Side-chain replacements in a minibinder against a bacterial DUF86 domain-containing protein

The target, a bacterial DUF86 domain-containing protein, had this sequence: MPLSSDRYQNLTDDEVEHIDQFLFRFAKLQDAMGRKLFKLVLILKDDLSIDEVESMNFIDILNRLEKLKLLDTYTWRSLRDDRNELAHNYEDNAEESSIIINRLFEKRIELFKIYSKIKNYL

The starting binder, of 79 residues, had this sequence: MKKKLKKYAKLVLFYADVYQRLIIKALANNGELYGEPVEEDRKNYKEVSEEEYKIEEKFDKLEDLSDNLKNIDKVLDNF

Predicted structure:
Amino acid sequence: MPLSSDRYQNLTDDEVEHIDQFLFRFAKLQDAMGRKLFKLVLILKDDLSIDEVESMNFIDILNRLEKLKLLDTYTWRSLRDDRNELAHNYEDNAEESSIIINRLFEKRIELFKIYSKIKNYL
Amino acid sequence: MKKKLKKYAKLVLFYADVYQRLIIKALANNGELYGEPVEEDRKNYKEVSEEEYKIEEKFDKLEDLSDNLKNIDKVLDNF
Repeated sequence: MPLSSDRYQNLTDDEVEHIDQFLFRFAKLQDAMGRKLFKLVLILKDDLSIDEVESMNFIDILNRLEKLKLLDTYTWRSLRDDRNELAHNYEDNAEESSIIINRLFEKRIELFKIYSKIKNYL
Repeated sequence: MKKKLKKYAKLVLFYADVYQRLIIKALANNGELYGEPVEEDRKNYKEVSEEEYKIEEKFDKLEDLSDNLKNIDKVLDNF
């Protein structure tokens, strides 16, 4: 059930802890992919040198992976933007925070789909 | 060398797999908030062992690719 603003304001300490675990783990998987696996795909499967990949900006990395049909660049950037927006609003606005958390909850499906494509391609 | 990078990629995939399963576990622990797992959750879930739970403290120390390349033999031997 989606988290309402009213439900958000009445979360128990245990429920807050579990939401924080989800957000932390989501970020960790996202970082493992974006900071390590994306580059490794290009080096190991797209015949780029380590020096070439390390000199690429992140948008260029995403565009190469999209050409390989491993992700949609808009989808990936949207995942990161939602996380950043939550960090700015988490405690100050229950209505916005609940919406962003619900959106990140749903977006785990897209994160998992991208990850599946990456690991099957490696 | 590429063989070492392939081993490193397998290490990072192990790390990523554990975090994926931990995401699913966090959702399951809040089933009243998040509802039932969907097909994408179920096909990716395996039980997380006690040792795997400790990765949250361990894998924060894995740096960007270039730092790990400087010490790749040590990294591979320790994981």

The site was largely helical. It combined hydrophobic and aromatic target residues, including Phe22, Leu37, Leu40, Phe105, Phe112 and Tyr115, with basic ones such as Arg25, Lys28, Lys36 and Arg108. The binder's first helix lay across it, supported by loop residues and the second and third helices. All structures and binding effects described here were computed, and none was measured. Each step replaced binder residues in the running best, initially the starting design, and was compared with it.

The first step changed Leu5 to Asn and Leu22 to Pro, both in the first helix. Leu5 had rested on target Ile50, while Leu22 lay against target Arg25 and shared a backbone hydrogen bond with it. Predicted binding was greatly reduced, and no reliable pose emerged. Proline lacks the amide hydrogen a helix needs, so it may have disrupted the main binding helix, although Asn5 could also have contributed.

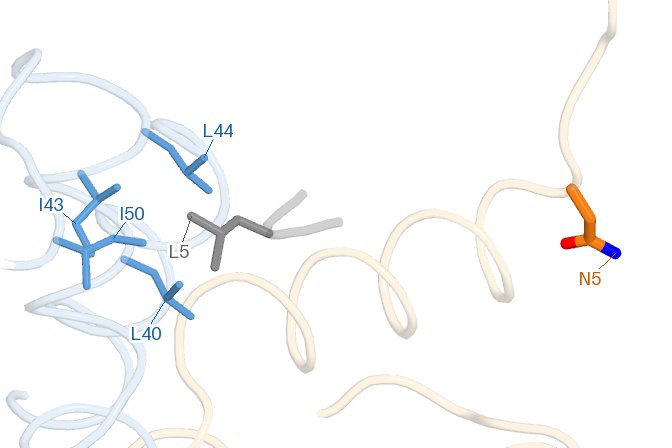
Leu5 to Asn is overlaid on the earlier pose near target Leu40, Ile43, Leu44 and Ile50, with the old side chain gray, the new one orange and target residues blue. The close-ups each come from a single predicted structure, whose polar contacts are dashed; the discussion ignores those that don't recur across predictions.

Next came Tyr8 to Val in the first helix and Asp41 to Glu in the second. Tyr8 had contacted target Leu40, and Asp41 formed a salt bridge with target Arg108. Predicted binding was essentially unchanged. The small valine hardly reached Leu40, whereas the longer glutamate kept the bridge and added contact with target Phe112, so loss and gain may have balanced.

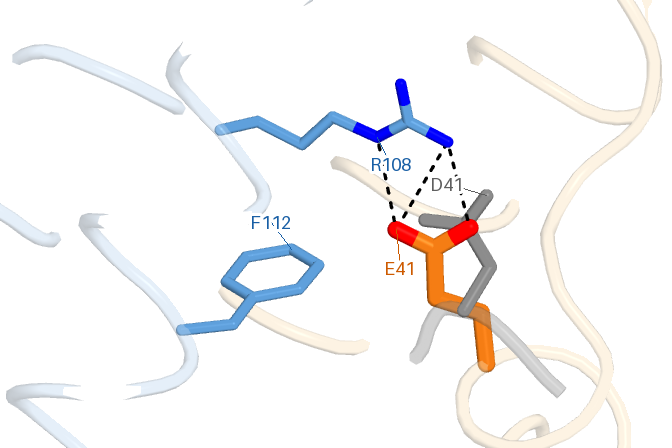
Asp41 to Glu is shown with target Arg108 and Phe112.

The third step paired Ala16 to Phe, in the first helix, with Leu62 to Gln, in the third. Ala16 had touched target Tyr115, and Leu62 had a backbone hydrogen bond with target Lys36. The pair reduced predicted binding. Gln62 kept that bond, and Phe16 reached target Leu29, Ala32, Met33 and Leu37 as well as Tyr115. However, the binder's N-terminal end lost contacts with target Ile43 and Ile50, suggesting that the rigid ring may have shifted the helix.

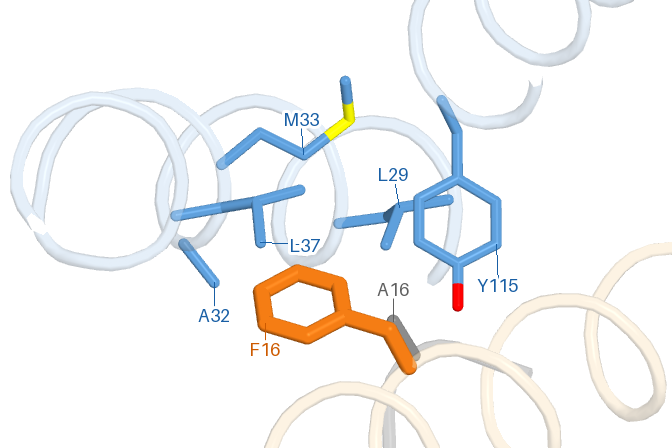
Ala16 to Phe is shown among target Leu29, Ala32, Met33, Leu37 and Tyr115.

Asn30 to Ile, at the end of the first helix, was then combined with Leu33 to Arg in the following loop. Asn30 had lain against target His18, and Leu33 against target Leu3 and Arg7. Predicted binding stayed about the same. Ile30 extended to target Ile19 and Phe105, but Arg33 exchanged the leucine's partners for target Met1, perhaps offsetting the added hydrophobic contact.

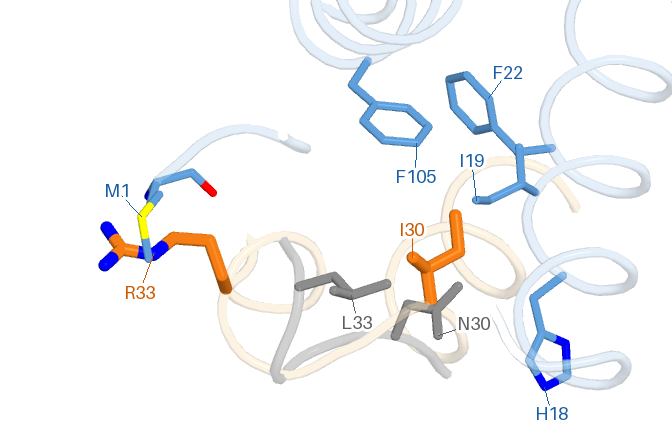
Leu33 to Arg and Asn30 to Ile are shown near target Met1, His18, Ile19 and Phe105, with the old binder overlaid on the new pose.

The fifth step changed Leu22 to Glu and Asp41 to Gln, at positions facing target Arg25 and Arg108, respectively. There was no appreciable change in predicted binding. Glu22 formed a salt bridge with Arg25, while neutral Gln41 made a hydrogen bond to Arg108 in place of a bridge. One charge pair had in effect been traded for another.

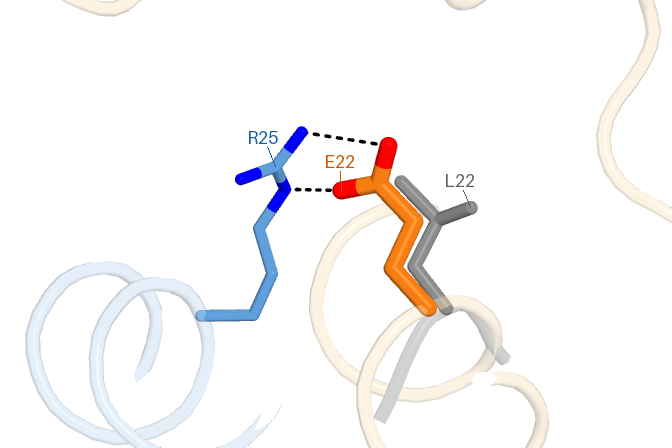
Leu22 to Glu is shown beside target Arg25.

Ala26 to Trp and Asn30 to Leu followed, both in the first helix. Ala26 had sat against target Gln21 and Phe22, and Asn30 against target His18. Predicted binding remained about level. Trp26 additionally reached His18, and Leu30 added target Ile19, but binder Tyr19 and Leu22 both lost interactions with target Arg25. Accommodating the large indole may have cost as much as the new packing supplied.

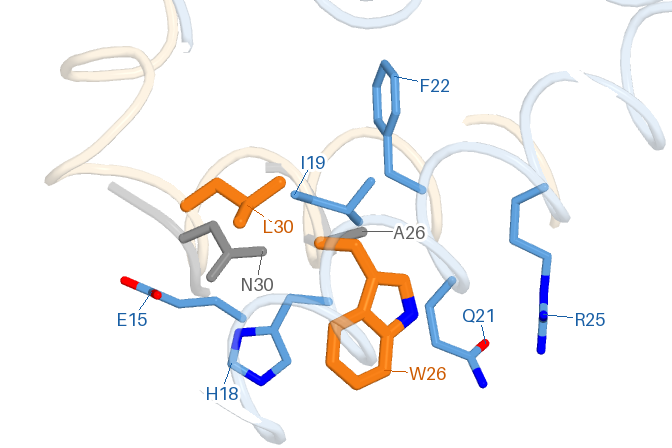
Ala26 to Trp and Asn30 to Leu are shown with target His18, Ile19, Gln21 and Phe22.

The seventh step made two more first-helix replacements, Tyr19 to Phe and Asn29 to Val. Tyr19 had contacted target Arg25 and Lys28, and Asn29 target His18. These left predicted binding essentially unchanged. Phe19 lay against target Lys28 and Leu29, and Val29 still met His18, suggesting that the tyrosine hydroxyl and asparagine amide were dispensable here.

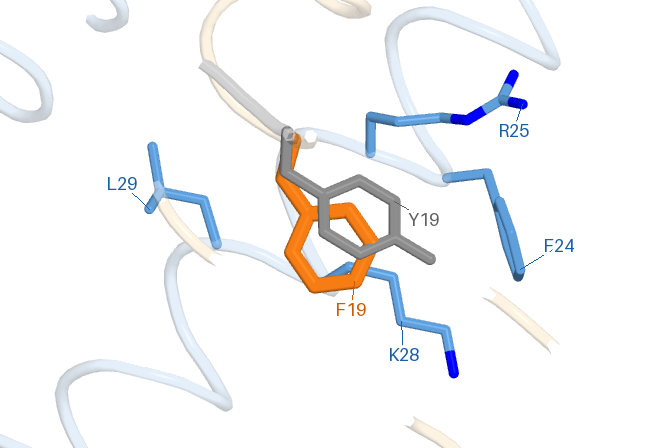
Tyr19 to Phe is shown near target Arg25, Lys28 and Leu29.

Asn30 to Leu then returned, with Asp60 to Asn in the third helix. Asn30 had touched target His18, and Asp60 formed a salt bridge with target Lys28. Predicted binding improved, and this variant became the running best. Leu30 covered target His18 and Ile19, while Asn60 held Lys28 through a hydrogen bond. Burying Ile19 plausibly helped, but Leu30 had brought no net gain beside Trp26, and neither replacement could be credited alone.

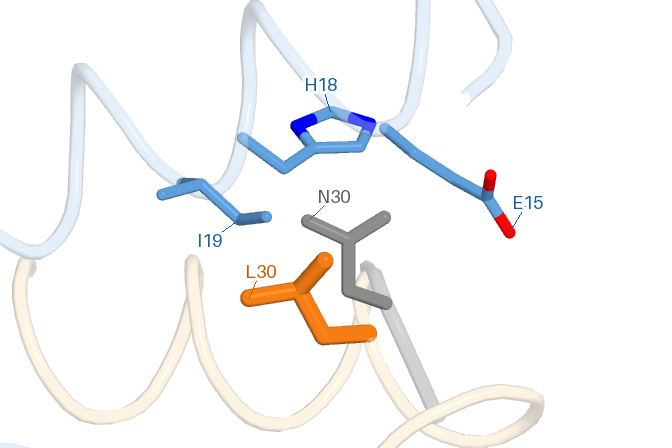
Asn30 to Leu is shown with target Glu15, His18 and Ile19.

On this background, the first helix received Lys6 to Arg and Leu27 to Phe. Lys6 had only grazed target Leu44, while Leu27 lay against target Phe22, Phe105 and Arg108. Predicted binding hardly moved. Arg6 settled against Leu44, and Phe27 kept the leucine's partners, so this aromatic patch seemed to accept either hydrophobic side chain.

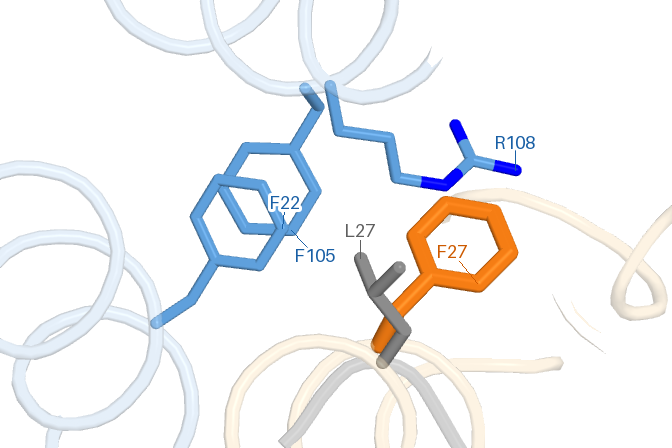
Leu27 to Phe is shown against target Phe22, Phe105 and Arg108.

The tenth step changed Leu13 to Val in the first helix and Tyr34 to Leu in the loop. Leu13 had contacted target Leu37, Lys119 and Leu122, while Tyr34 lay on target Phe105 and hydrogen-bonded to target Asn102. Again, predicted binding was about the same. Val13 no longer reached Leu37 or Leu122. Leu34 lost the hydrogen bond but kept Phe105 and added target Leu3 and Ile101, which may have compensated.

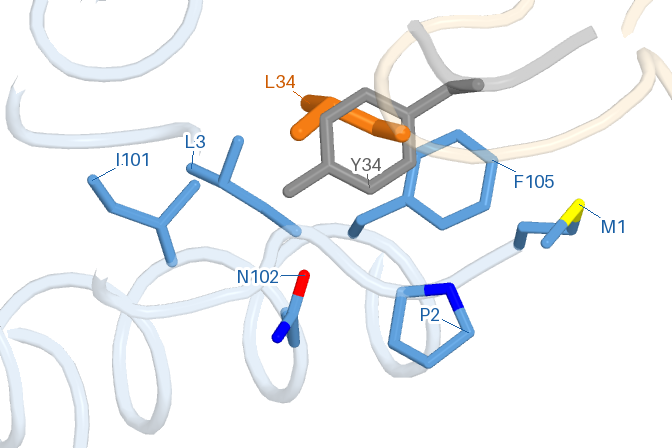
Tyr34 to Leu is shown near target Leu3, Ile101, Asn102 and Phe105.

Gln20 to Glu in the first helix was next paired with Glu56 to Met in the third. Gln20 had rested on target Phe112 and Tyr115. Glu56, originally paired with target Arg25, no longer had a stable partner. Predicted binding was improved, and both replacements entered the running best. Glu20 kept the same neighbors, and Met56 made no lasting target contact, so the contacts did not explain the gain.

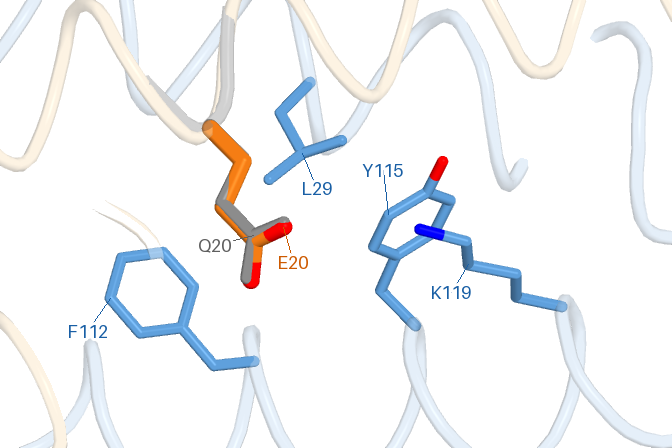
Gln20 to Glu is shown with target Phe112, Tyr115 and Lys119.

The twelfth step introduced Lys6 to Glu and Leu13 to Lys. Lys6 had been marginally in contact with target Leu44, and Leu13 had met target Leu37, Lys119 and Leu122. Predicted binding was little altered. Glu6 remained peripheral. Lys13 lost Leu37 but kept the other partners and hydrogen-bonded to the Leu122 backbone, its long aliphatic stem probably standing in for part of the leucine.

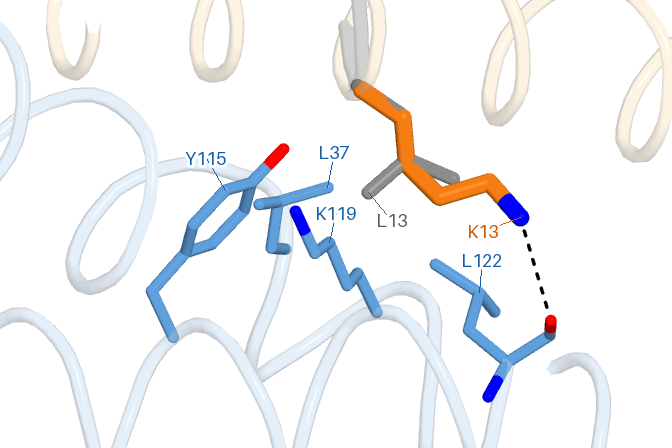
Leu13 to Lys is shown among target Leu37, Tyr115, Lys119 and Leu122.

Ala16 to Met was then tried with Leu69 to Phe, in the loop after the third helix. Ala16 had touched target Tyr115, and Leu69 target Ile50. No clear change in predicted binding resulted. Met16 reached the same residues as Phe16 had, and Phe69 spread over target Lys39, Leu40, Ile43 and Ile50. Binder Val12, Asp17 and Tyr19 each lost packing, however, so the added bulk may merely have redistributed contact.

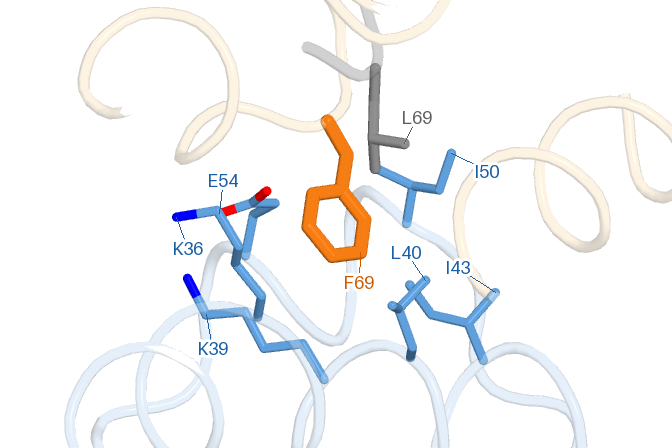
Leu69 to Phe is shown with target Lys39, Leu40, Ile43, Ile50 and Glu54.

The fourteenth step combined Leu5 to Ala with Glu20 to Gln, restoring the original residue there. Leu5 had contacted target Leu44 and Ile50, and Glu20 target Phe112 and Tyr115. Predicted binding improved, making this the running best. Ala5 kept only Leu44, and Gln20 retained both aromatic partners. Binder Lys2 and Glu32 gained salt bridges with target Asp47 and Arg7, respectively, while binder Asp41 lost its bridge to target Arg108. The smaller alanine may have let the helix settle differently, though its effect was not isolated.

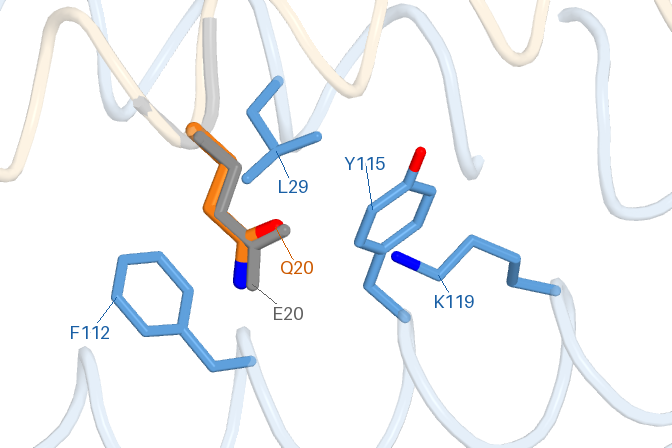
Glu20 to Gln is shown beside target Phe112, Tyr115 and Lys119.

Ala5 to Val and Val12 to Leu then enlarged two first-helix side chains. Ala5 had touched target Leu44, and Val12 target Lys36, Leu37 and Leu40. Predicted binding was effectively unchanged. Val5 added target Ile43, and Leu12 kept the valine's partners, suggesting that this hydrophobic surface tolerated modest extra bulk without rewarding it.

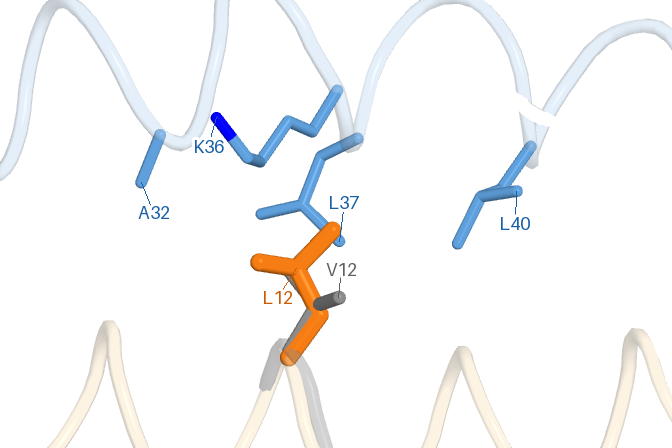
Val12 to Leu is shown against target Lys36, Leu37 and Leu40.

The sixteenth step changed Leu22 to Ala and, in the loop, Pro37 to Phe. Leu22 had lain against target Arg25, and Pro37 against target Phe105. A reduction in predicted binding followed. Both contacts persisted and Phe37 added target Pro2, but binder Val38 left Phe105 and binder Glu63 lost its salt bridge to target Lys28. The loop may have needed proline's rigidity, or alanine may have covered Arg25 less well.

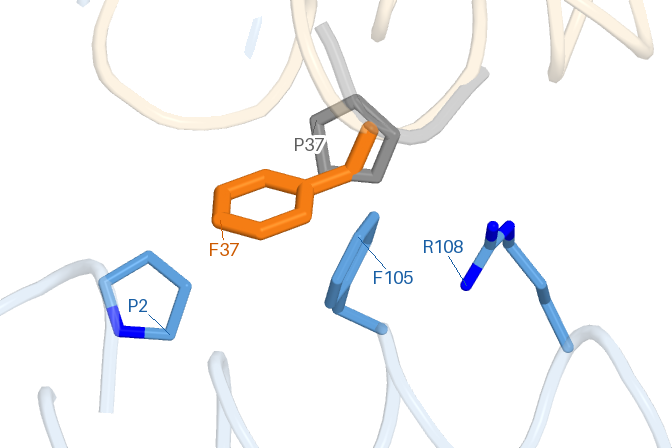
Pro37 to Phe is shown near target Pro2, Phe105 and Arg108.

Tyr19 to Asp was next combined with Leu69 to Arg. Tyr19 had rested on target Arg25 and Lys28, while Leu69 now lay against target Lys39, Leu40 and Glu54. Predicted binding was reduced. Asp19 formed a salt bridge with Arg25, but Arg69 lost the leucine's contacts and only brushed target Ile50. The new charge pair probably could not repay the loss of an aromatic ring and a hydrophobic anchor.

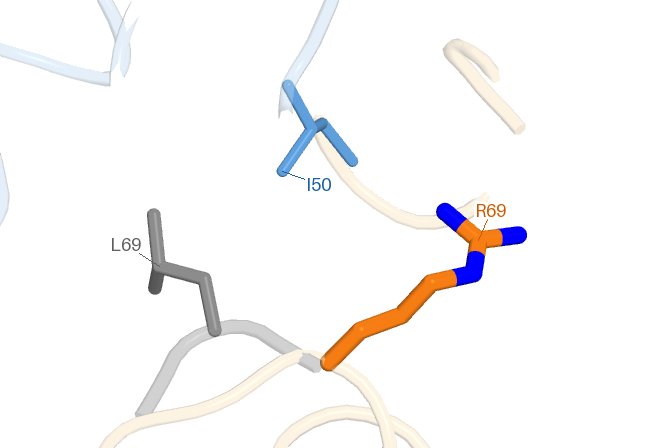
Leu69 to Arg is shown near target Ile50, with the old binder overlaid on the new pose.

The eighteenth step made Asn29 to Asp and Pro37 to Gly. Asn29 had been hydrogen-bonded to target His18, and Pro37 had lain on target Phe105. This pair reduced predicted binding. Asp29 touched His18 without the hydrogen bond. Gly37 formed a backbone hydrogen bond with target Arg108, but both it and binder Val38 left Phe105. Flexible glycine may have loosened the loop, though Asp29 could have shared the blame.

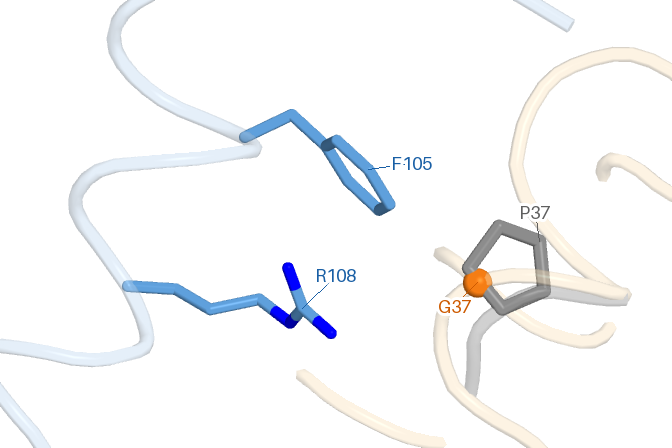
Pro37 to Gly is shown with target Phe105 and Arg108.

The best design overall came from the fourteenth step and carried Leu5 to Ala, Asn30 to Leu, Glu56 to Met and Asp60 to Asn. Its predicted binding was greatly improved over the start, and its interface was modelled with confidence.

Its sequence was: MKKKAKKYAKLVLFYADVYQRLIIKALANLGELYGEPVEEDRKNYKEVSEEEYKIMEKFNKLEDLSDNLKNIDKVLDNF

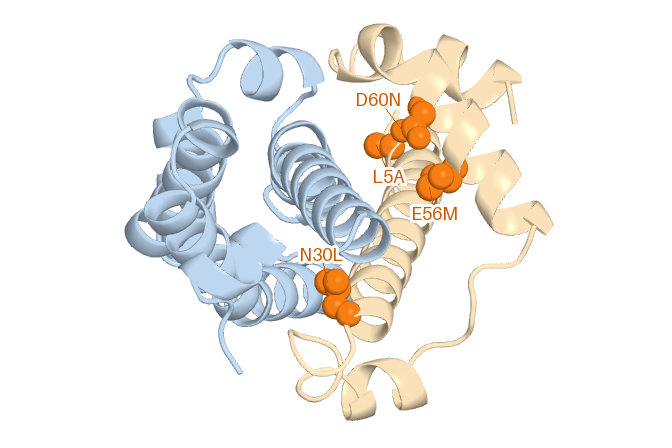
The whole final complex is shown with the target pale blue, the binder pale orange and side chains that differ from the start as orange spheres.

Taken together, the predictions favored an unbroken first helix with a largely hydrophobic face. Binder Ile23, lying against target Phe22, Arg25, Phe26, Leu29 and Phe112, formed its center, although it was never varied. Around it, the favored binder had an aromatic ring at 19 against target Lys28, Gln or Glu at 20 against target Phe112 and Tyr115, Leu or Phe at 27 against target Phe22 and Phe105, and Leu at 30 over target His18 and Ile19. Small side chains sufficed at 5 and 16. Beyond this helix, the predictions favored Pro37 against target Phe105, a hydrophobic residue at 69 near target Leu40, Met at 56 and neutral Asn at 60 facing target Lys28.

Because the replacements came in pairs, the cautions were also inferences. The predictions argued against proline within the first helix, a rigid ring at 16, removal of Pro37, and charged residues in place of the packing groups at 19 and 69. Neither extra bulk nor a new salt bridge was in itself a reliable route to better predicted binding.